Reading a nanobody interface with a PadR regulator

The target, the transcription regulator PadR N-terminal domain-containing protein from Actinomycetes: MENLGRITPATAMVLEVLLSVDSVWGLQVVKDVGKKPGTVYPILDRLEAAGWVQGEWDSTEERKGPRRRYYRLVAEARPLASEYVKVQQAKAPSPASRPSPVMSEEQWCGA

The starting binder, a nanobody: EVQLVESGGGVVQPGGSLRLSCVASRITRPLLQMAWYRQTPGNQRDWLATIYYSGTTTYADSVKGRFTVSRDNAKNTVYLQMNSLRPEDTALYYCRDEIYDYWGQGTLVTVSS

This is the structural model for those sequences.
Amino acid sequence: MENLGRITPATAMVLEVLLSVDSVWGLQVVKDVGKKPGTVYPILDRLEAAGWVQGEWDSTEERKGPRRRYYRLVAEARPLASEYVKVQQAKAPSPASRPSPVMSEEQWCGA
Amino acid sequence: EVQLVESGGGVVQPGGSLRLSCVASRITRPLLQMAWYRQTPGNQRDWLATIYYSGTTTYADSVKGRFTVSRDNAKNTVYLQMNSLRPEDTALYYCRDEIYDYWGQGTLVTVSS
């Protein structure tokens, strides 16, 4: 199992999804992290190549449409993944002021 | 899609405490990155705190040491414990899902003598 080094915020989000469940469909990971497939699938591929994640095609049922690939963290990777995620999150930049509508007095009085 | 509802706001004296709750419903996915914001008239929404699924937290300097964010993943609920409240903490407080940019309707906190 290879050392991941410094992980990106997107990788931390993928790892959090994998930590939250035993196994998950790849497209569900895409939906859960709210990123594009072109961002998520390369992350899953790298994690699998590094030995952190195991991907398996569904094998037990015929289902309409393409076969689903399910991903899980390798059991030995789960405590390490949790640590990598916490380190990345502790160092993540705080969200700066985000553009948002200014509150009017009418909104305030109706609150 | 997810629905966020804040509660626990009210009127409190300076130096007092309040605990806000944000309950998520219509969950089809884990809540990952959640945050608290507040807003006053004439201003944009100000970020206060973020909490990740892991339990990791970060805070704005203006509330560090006074506010604590926590979460209960089994109940899909995020909390904001506010201590040592000041009149300048008077605001409408919002819970936000940072991934999909969903907001609750807000809960009003008034700190006045």

The site has two parts. The nanobody's binding loops, CDR1 to CDR3, meet a largely helical patch that includes target Glu16, Val17, Asp32, Val33 and Gln89, while its framework lies along the target's proline-rich tail. Numbering is sequential along each chain and follows no antibody scheme.

Every structure and binding verdict here comes from computation, with none measured by experiment. All mutations are in the binder, and each variant is compared with the baseline, the best design so far.

What does changing arginine 29 to tyrosine, proline 30 to aspartate, serine 54 to histidine and tyrosine 100 to arginine do to the strength of the complex?

Prediction: It weakens it greatly. No reliable pose emerges, so only the old contacts can guide us. Ser54 in CDR2 hydrogen-bonds to target Glu16 and Gln89 and rests against target Lys86, a setting histidine may crowd.

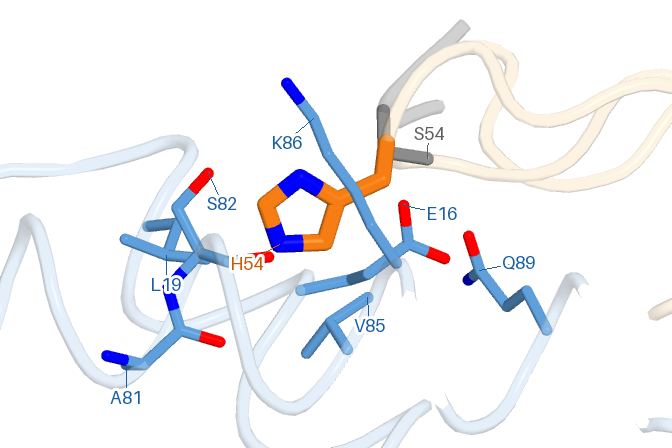
Serine 54 to histidine, overlaid on the baseline pose, with the old side chain gray, the new one orange and target residues including Glu16, Lys86 and Gln89 blue. In every panel, a dashed line is a polar contact in that particular model; the description keeps to bonds found in a majority of the models.

Is the variant with arginine 29 to threonine, arginine 96 to glutamine and tyrosine 100 to phenylalanine a gain or a loss for binding?

Prediction: Seemingly a large loss, with no dependable pose. Glutamine removes a like-charge pairing with target Arg98, which sounds helpful. But the other mutations disturb Arg29's contact with target Asp32 and Tyr100's hydrogen bond to the backbone of target Lys31.

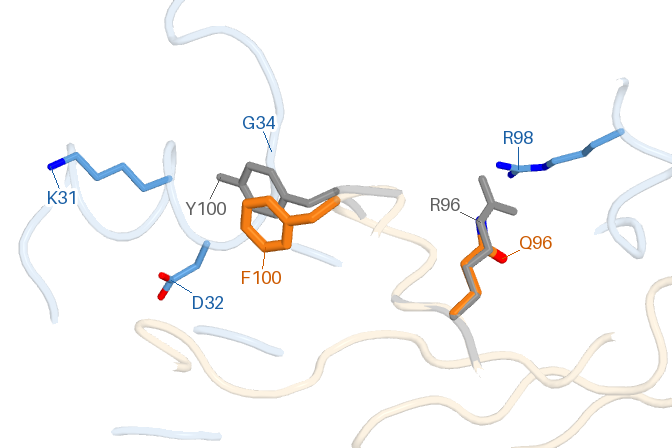
Tyrosine 100 to phenylalanine and arginine 96 to glutamine, overlaid on the baseline pose, with target Lys31, Gly34 and Arg98.

How does arginine 29 to methionine, with tyrosine 53 to glutamine and serine 54 to alanine, stack up against the baseline?

Prediction: Far behind it, and its placement is uncertain. Binder positions 53 and 54 bond to target Glu16 through their backbones, which both replacements retain. Alanine, though, has no hydroxyl to offer target Gln89.

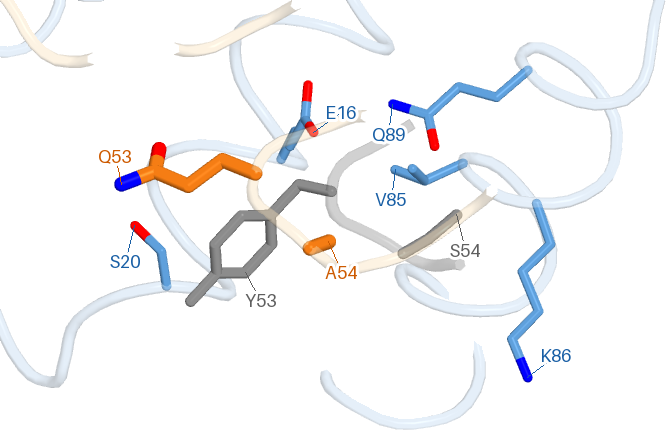
Serine 54 to alanine and tyrosine 53 to glutamine, with target Glu16, Ser20 and Gln89.

What happens to binding if we go with leucine 32 to asparagine, serine 54 to asparagine and tyrosine 100 to serine?

Prediction: It gets much weaker, and no convincing complex forms. In the baseline, Leu32 of CDR1 sits against target Val17 and Val33. A polar amide is probably a poor partner for those greasy side chains.

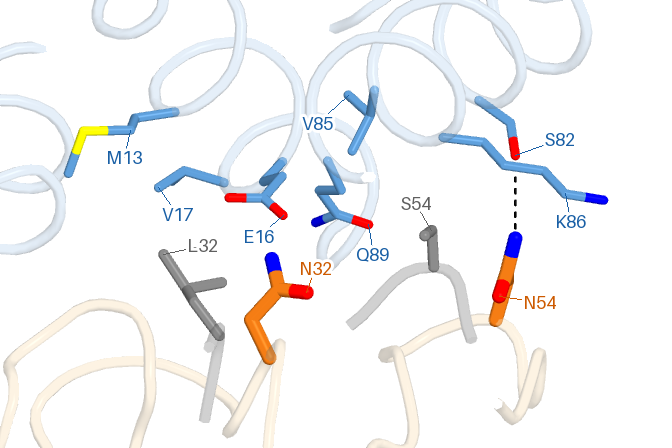
Leucine 32 and serine 54, each to asparagine, with target Glu16, Val17 and Gln89.

What do threonine 28 to asparagine, tyrosine 52 to glutamate and tyrosine 100 to aspartate do to the complex?

Prediction: They weaken it sharply, leaving the pose unresolved. Tyr52 lies against target Gln89 and Tyr100 against target Gly34. Two broad rings become small acids, which may be unwelcome on a patch already carrying target Glu16 and Asp32.

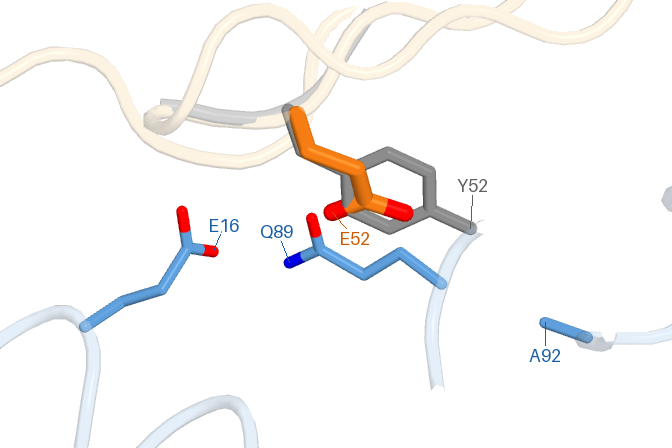
Tyrosine 52 to glutamate, overlaid on the baseline pose, with target Glu16, Gln89 and Ala92.

Would you call leucine 32 to lysine, tyrosine 52 to histidine, serine 54 to glutamine and tyrosine 100 to threonine a gain or a loss?

Prediction: Seemingly a heavy loss, without a trustworthy pose. Lysine brings a charge to the spot where leucine meets the two target valines. Burying a charge is usually costly, although any of the four mutations could contribute.

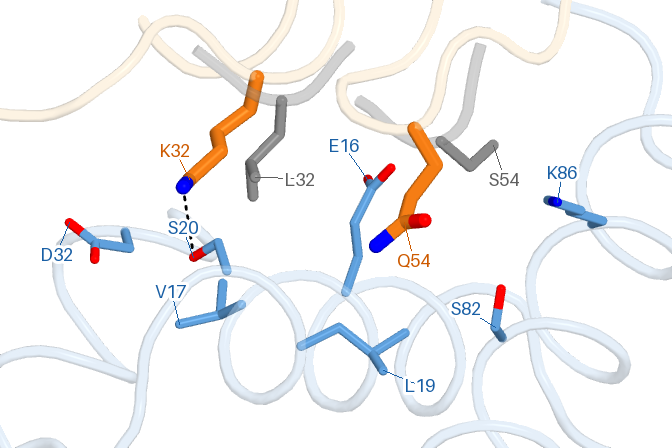
Serine 54 to glutamine and leucine 32 to lysine, with target Glu16, Val17 and Lys86.

How does the variant with arginine 29 to aspartate, leucine 32 to asparagine, serine 54 to aspartate and arginine 96 to lysine compare with the baseline?

Prediction: Far behind it, with no settled pose. The old contacts suggest repulsion, since one new aspartate would face target Asp32 and the other target Glu16. Lysine also preserves the positive charge near target Arg98.

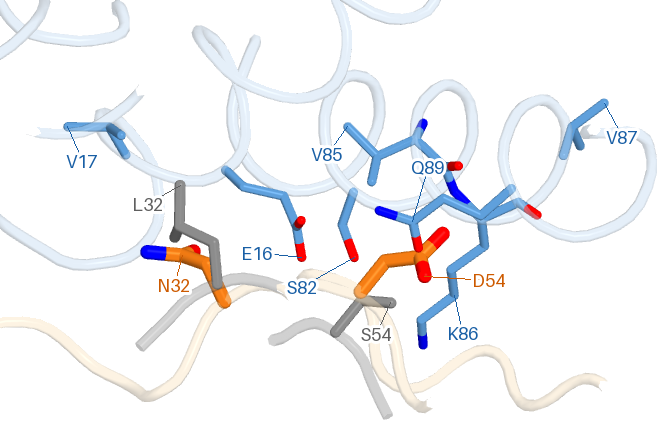
Leucine 32 to asparagine and serine 54 to aspartate, overlaid on the baseline pose, with target Glu16, Val17 and Lys86.

What happens with leucine 32 to phenylalanine, threonine 56 to isoleucine and tyrosine 100 to asparagine?

Prediction: Binding gets much weaker, and the pose is in doubt. Phenylalanine is hydrophobic but may be the wrong shape for the target valines. Isoleucine cannot reproduce the side-chain chemistry of Thr56, which hydrogen-bonds to target Gln89.

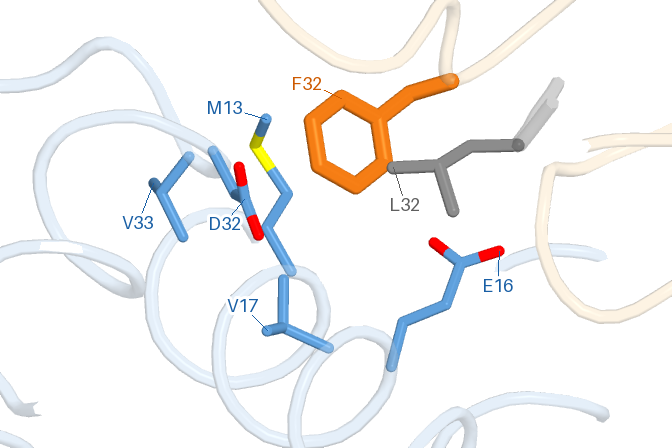
Leucine 32 to phenylalanine, with target Met13, Val17 and Val33.

What do leucine 32 to asparagine, threonine 50 to serine, tyrosine 52 to tryptophan and tyrosine 53 to threonine do to the strength of the complex?

Prediction: They weaken it greatly, and no clear pose appears. Thr50 only grazes target Pro95, so suspicion falls more on the polar residue facing the target valines and the larger ring beside target Gln89.

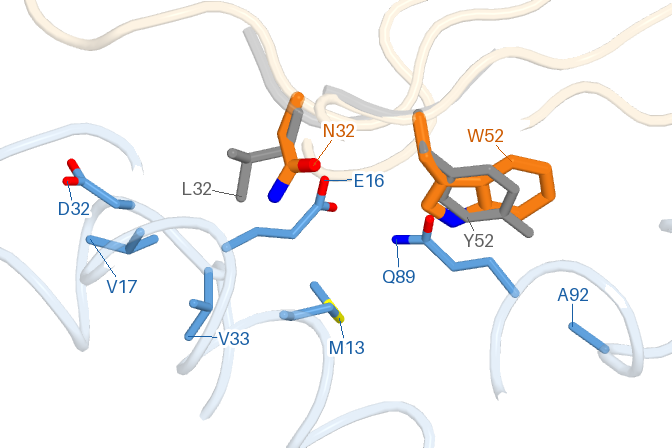
Tyrosine 52 to tryptophan and leucine 32 to asparagine, overlaid on the baseline pose, with target Val17, Val33 and Gln89.

In your view, are threonine 50 to serine, tyrosine 52 to phenylalanine, threonine 56 to serine and threonine 58 to asparagine together a gain or a loss?

Prediction: Seemingly a large loss, with no credible pose. These CDR2 substitutions are mild, keeping both a ring and a hydroxyl available to target Gln89. The old contacts do not explain so steep a drop.

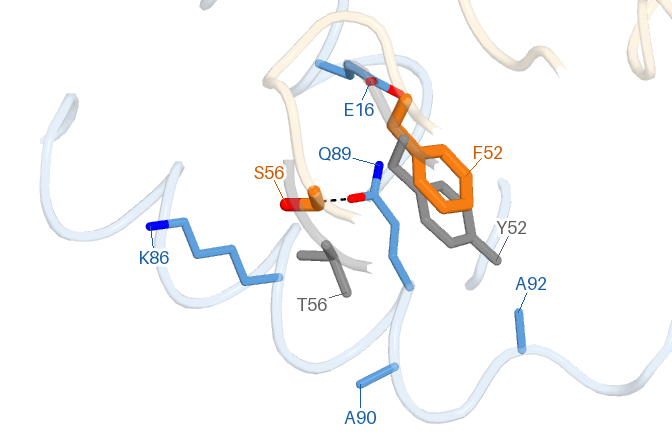
Tyrosine 52 to phenylalanine and threonine 56 to serine, with target Gln89, Ala90 and Ala92.

How does proline 30 to arginine, with tyrosine 52 to leucine, glutamate 98 to lysine and tyrosine 100 to leucine, stack up?

Prediction: Far behind the baseline, and it cannot be placed reliably. Leucines lack the flat faces and hydroxyls that the tyrosines present to the target. Replacing Pro30, which touches target Ser20, may also loosen CDR1.

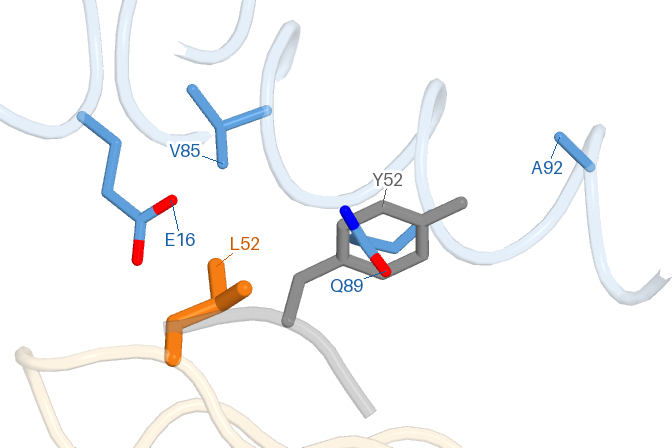
Tyrosine 52 to leucine, with target Glu16, Val85 and Gln89.

What happens to binding if we go with proline 30 to glutamine, tyrosine 53 to asparagine and tyrosine 100 to alanine?

Prediction: It improves, and this variant becomes the baseline. Where proline only touches target Ser20, Gln30 hydrogen-bonds to it and to target Asp32. Asn53 keeps the backbone bond to target Glu16 and packs against it. Ala100 makes no lasting contact, but Arg29 now bonds to the backbone of target Lys31, perhaps compensating. Ser54 loses touch with target Lys86. The new polar contacts plausibly help, though no single mutation can take the credit.

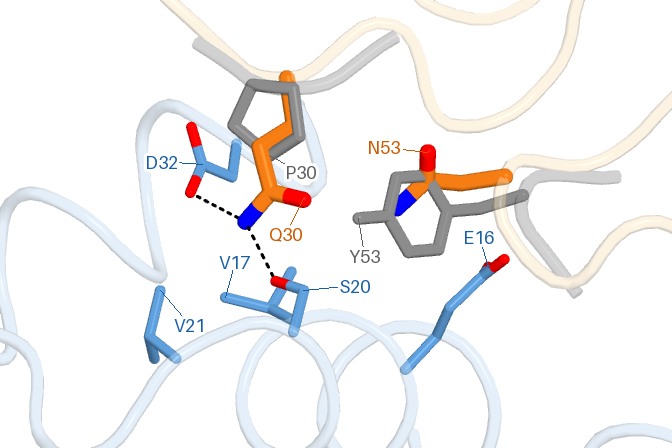
Proline 30 to glutamine and tyrosine 53 to asparagine, with target Glu16, Ser20 and Asp32.

What do tyrosine 52 to tryptophan, threonine 56 to alanine and isoleucine 99 to phenylalanine do to the complex?

Prediction: They weaken it severely, with no firm pose. Two of the binder's contacts with target Gln89 change at once. In CDR3, Ile99 nestles against target Met13, where a rigid ring may fit less well.

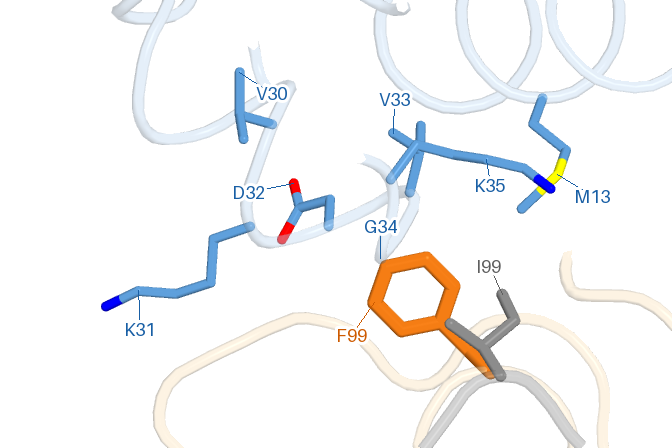
Isoleucine 99 to phenylalanine, overlaid on the baseline pose, with target Met13, Val33 and Gly34.

Is the variant with arginine 29 to serine, glutamine 30 to tyrosine, leucine 32 to phenylalanine and asparagine 53 to tyrosine a gain or a loss?

Prediction: Seemingly a large loss, its pose undetermined. It gives up the Gln30 amide and the long Arg29 side chain that engage target Ser20, Lys31 and Asp32. Two new rings may also crowd CDR1.

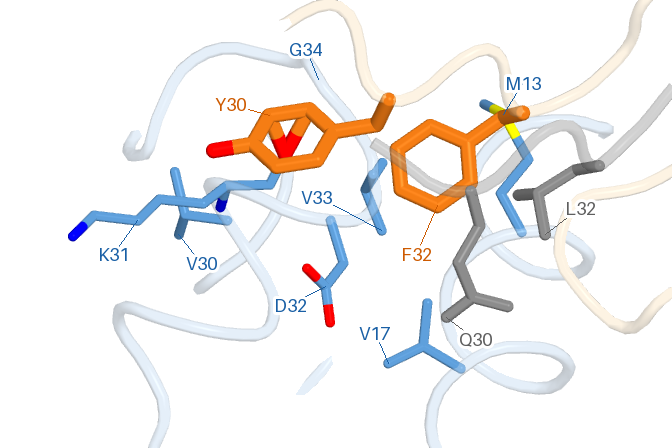
Leucine 32 to phenylalanine and glutamine 30 to tyrosine, with target Val17, Asp32 and Val33.

How do threonine 28 to asparagine, tyrosine 52 to phenylalanine, threonine 56 to phenylalanine and threonine 58 to valine fare against the baseline?

Prediction: Far behind it, although this time there is a pose to read. Asn28 keeps its backbone bond to target Gln28, and Phe52 still rests on target Gln89. Phe56 gains packing on target Ala90 but forfeits the hydrogen bond to Gln89. The bonds from Ser54 to target Glu16 and from Arg29 to target Lys31 also vanish. Extra hydrophobic contact apparently cannot repay these losses.

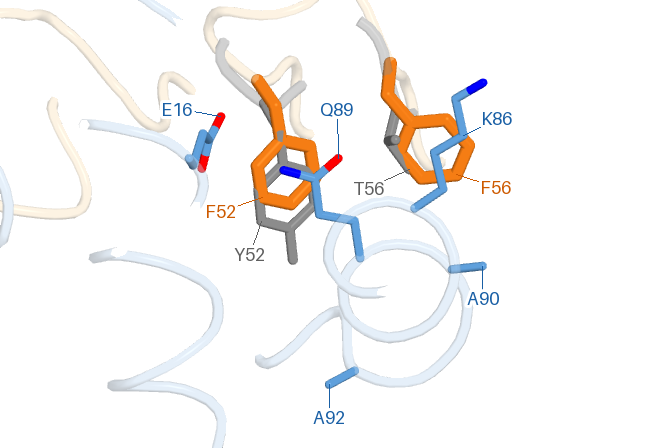
Threonine 56 and tyrosine 52, each to phenylalanine, with target Glu16, Gln89 and Ala90.

What happens with arginine 29 to glutamate, serine 54 to arginine, arginine 96 to aspartate and isoleucine 99 to histidine?

Prediction: Binding gets much weaker, and no pose is dependable. Aspartate could in principle pair with target Arg98. However, glutamate puts an acid beside target Asp32, arginine is far bulkier than Ser54, and histidine is a more polar partner for target Met13.

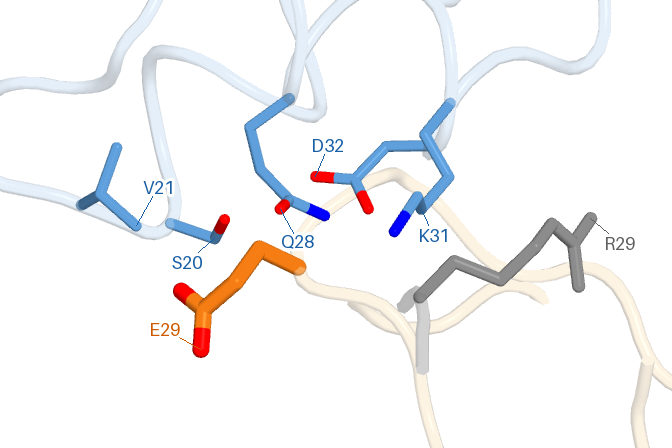
Arginine 29 to glutamate, overlaid on the baseline pose, with target Gln28, Lys31 and Asp32.

What do glutamine 30 to proline, asparagine 53 to arginine, threonine 58 to asparagine and alanine 100 to tyrosine do to the strength of the complex?

Prediction: They strengthen it, giving a new baseline. Pro30 packs on target Asp32 without glutamine's hydrogen bonds. Tyr100 recovers its contacts with target Lys31 and Gly34 as Arg29 releases Lys31. Ser54 regains target Lys86, Ile99 reaches target Val33, and Asn58 merely brushes target Gln89 and Ala92. Arg53 keeps the backbone bond to target Glu16. Its charge may suit this acidic area, but it shows no salt bridge, so the contacts explain the gain only partly.

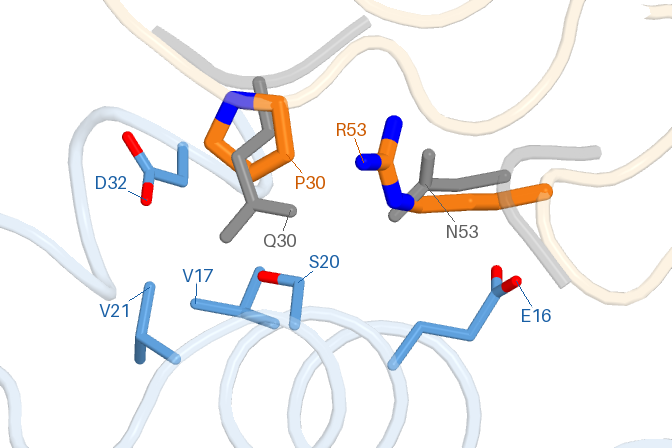
Glutamine 30 to proline and asparagine 53 to arginine, with target Glu16, Ser20 and Asp32.

Would you call leucine 32 to isoleucine, arginine 53 to lysine and tyrosine 100 to phenylalanine a gain or a loss?

Prediction: Seemingly a large loss, with no reliable pose despite such conservative changes. Isoleucine branches differently against the target valines, and phenylalanine lacks a hydroxyl for target Lys31. Lysine keeps the charge at binder position 53, so that charge alone seems insufficient.

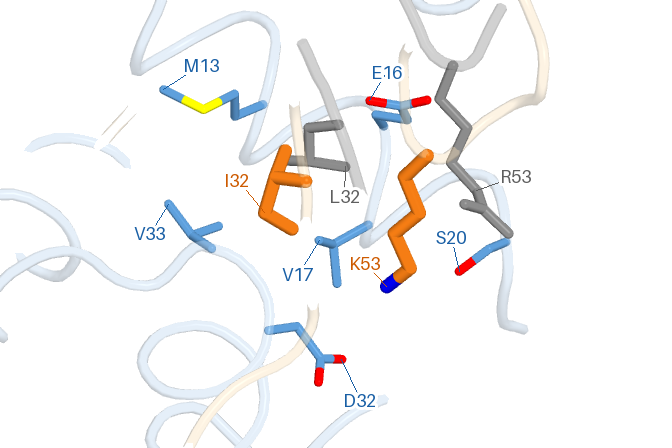
Leucine 32 to isoleucine and arginine 53 to lysine, with target Glu16, Val17 and Val33.

The best design overall is the last baseline, the one carrying Arg53: EVQLVESGGGVVQPGGSLRLSCVASRITRPLLQMAWYRQTPGNQRDWLATIYRSGTTNYADSVKGRFTVSRDNAKNTVYLQMNSLRPEDTALYYCRDEIYDYWGQGTLVTVSS

With Pro30 and Tyr100 restored, it differs from the start only by tyrosine 53 to arginine and threonine 58 to asparagine. It is predicted to bind far better than the start, with moderate confidence in the modelled interface.

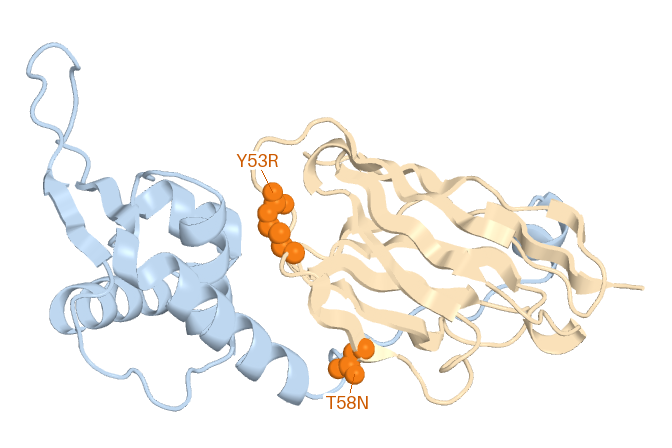
The whole final complex, with the target pale blue, the binder pale orange and side chains that differ from the start as orange spheres.

What does this target want? The predictions favor leucine at binder position 32 against target Val17 and Val33, and isoleucine at 99 against target Met13. They favor Tyr52 with the small hydroxyl residues Ser54 and Thr56 around target Gln89, backbone bonds from 53 and 54 to target Glu16, and Arg29 beside target Asp32. There is more latitude at 30 (proline or glutamine), 53 (arginine or asparagine) and 100 (tyrosine or alanine), in the combinations seen.

In the final model, binder Asp101 forms a salt bridge with target Arg98. Framework residues 39 to 47 follow the target's tail, bonding to its Ser100, Pro101 and Met103, while binder Pro41, Thr90, Leu92 and Leu108 cover target Met103 and Trp108. These contacts go untested by mutation.

The predictions argue against acids facing target Glu16 or Asp32, polar or reshaped side chains at binder position 32, and trading CDR2 hydrogen bonds for bulk. Because every variant changes several residues, each of these preferences remains an inference.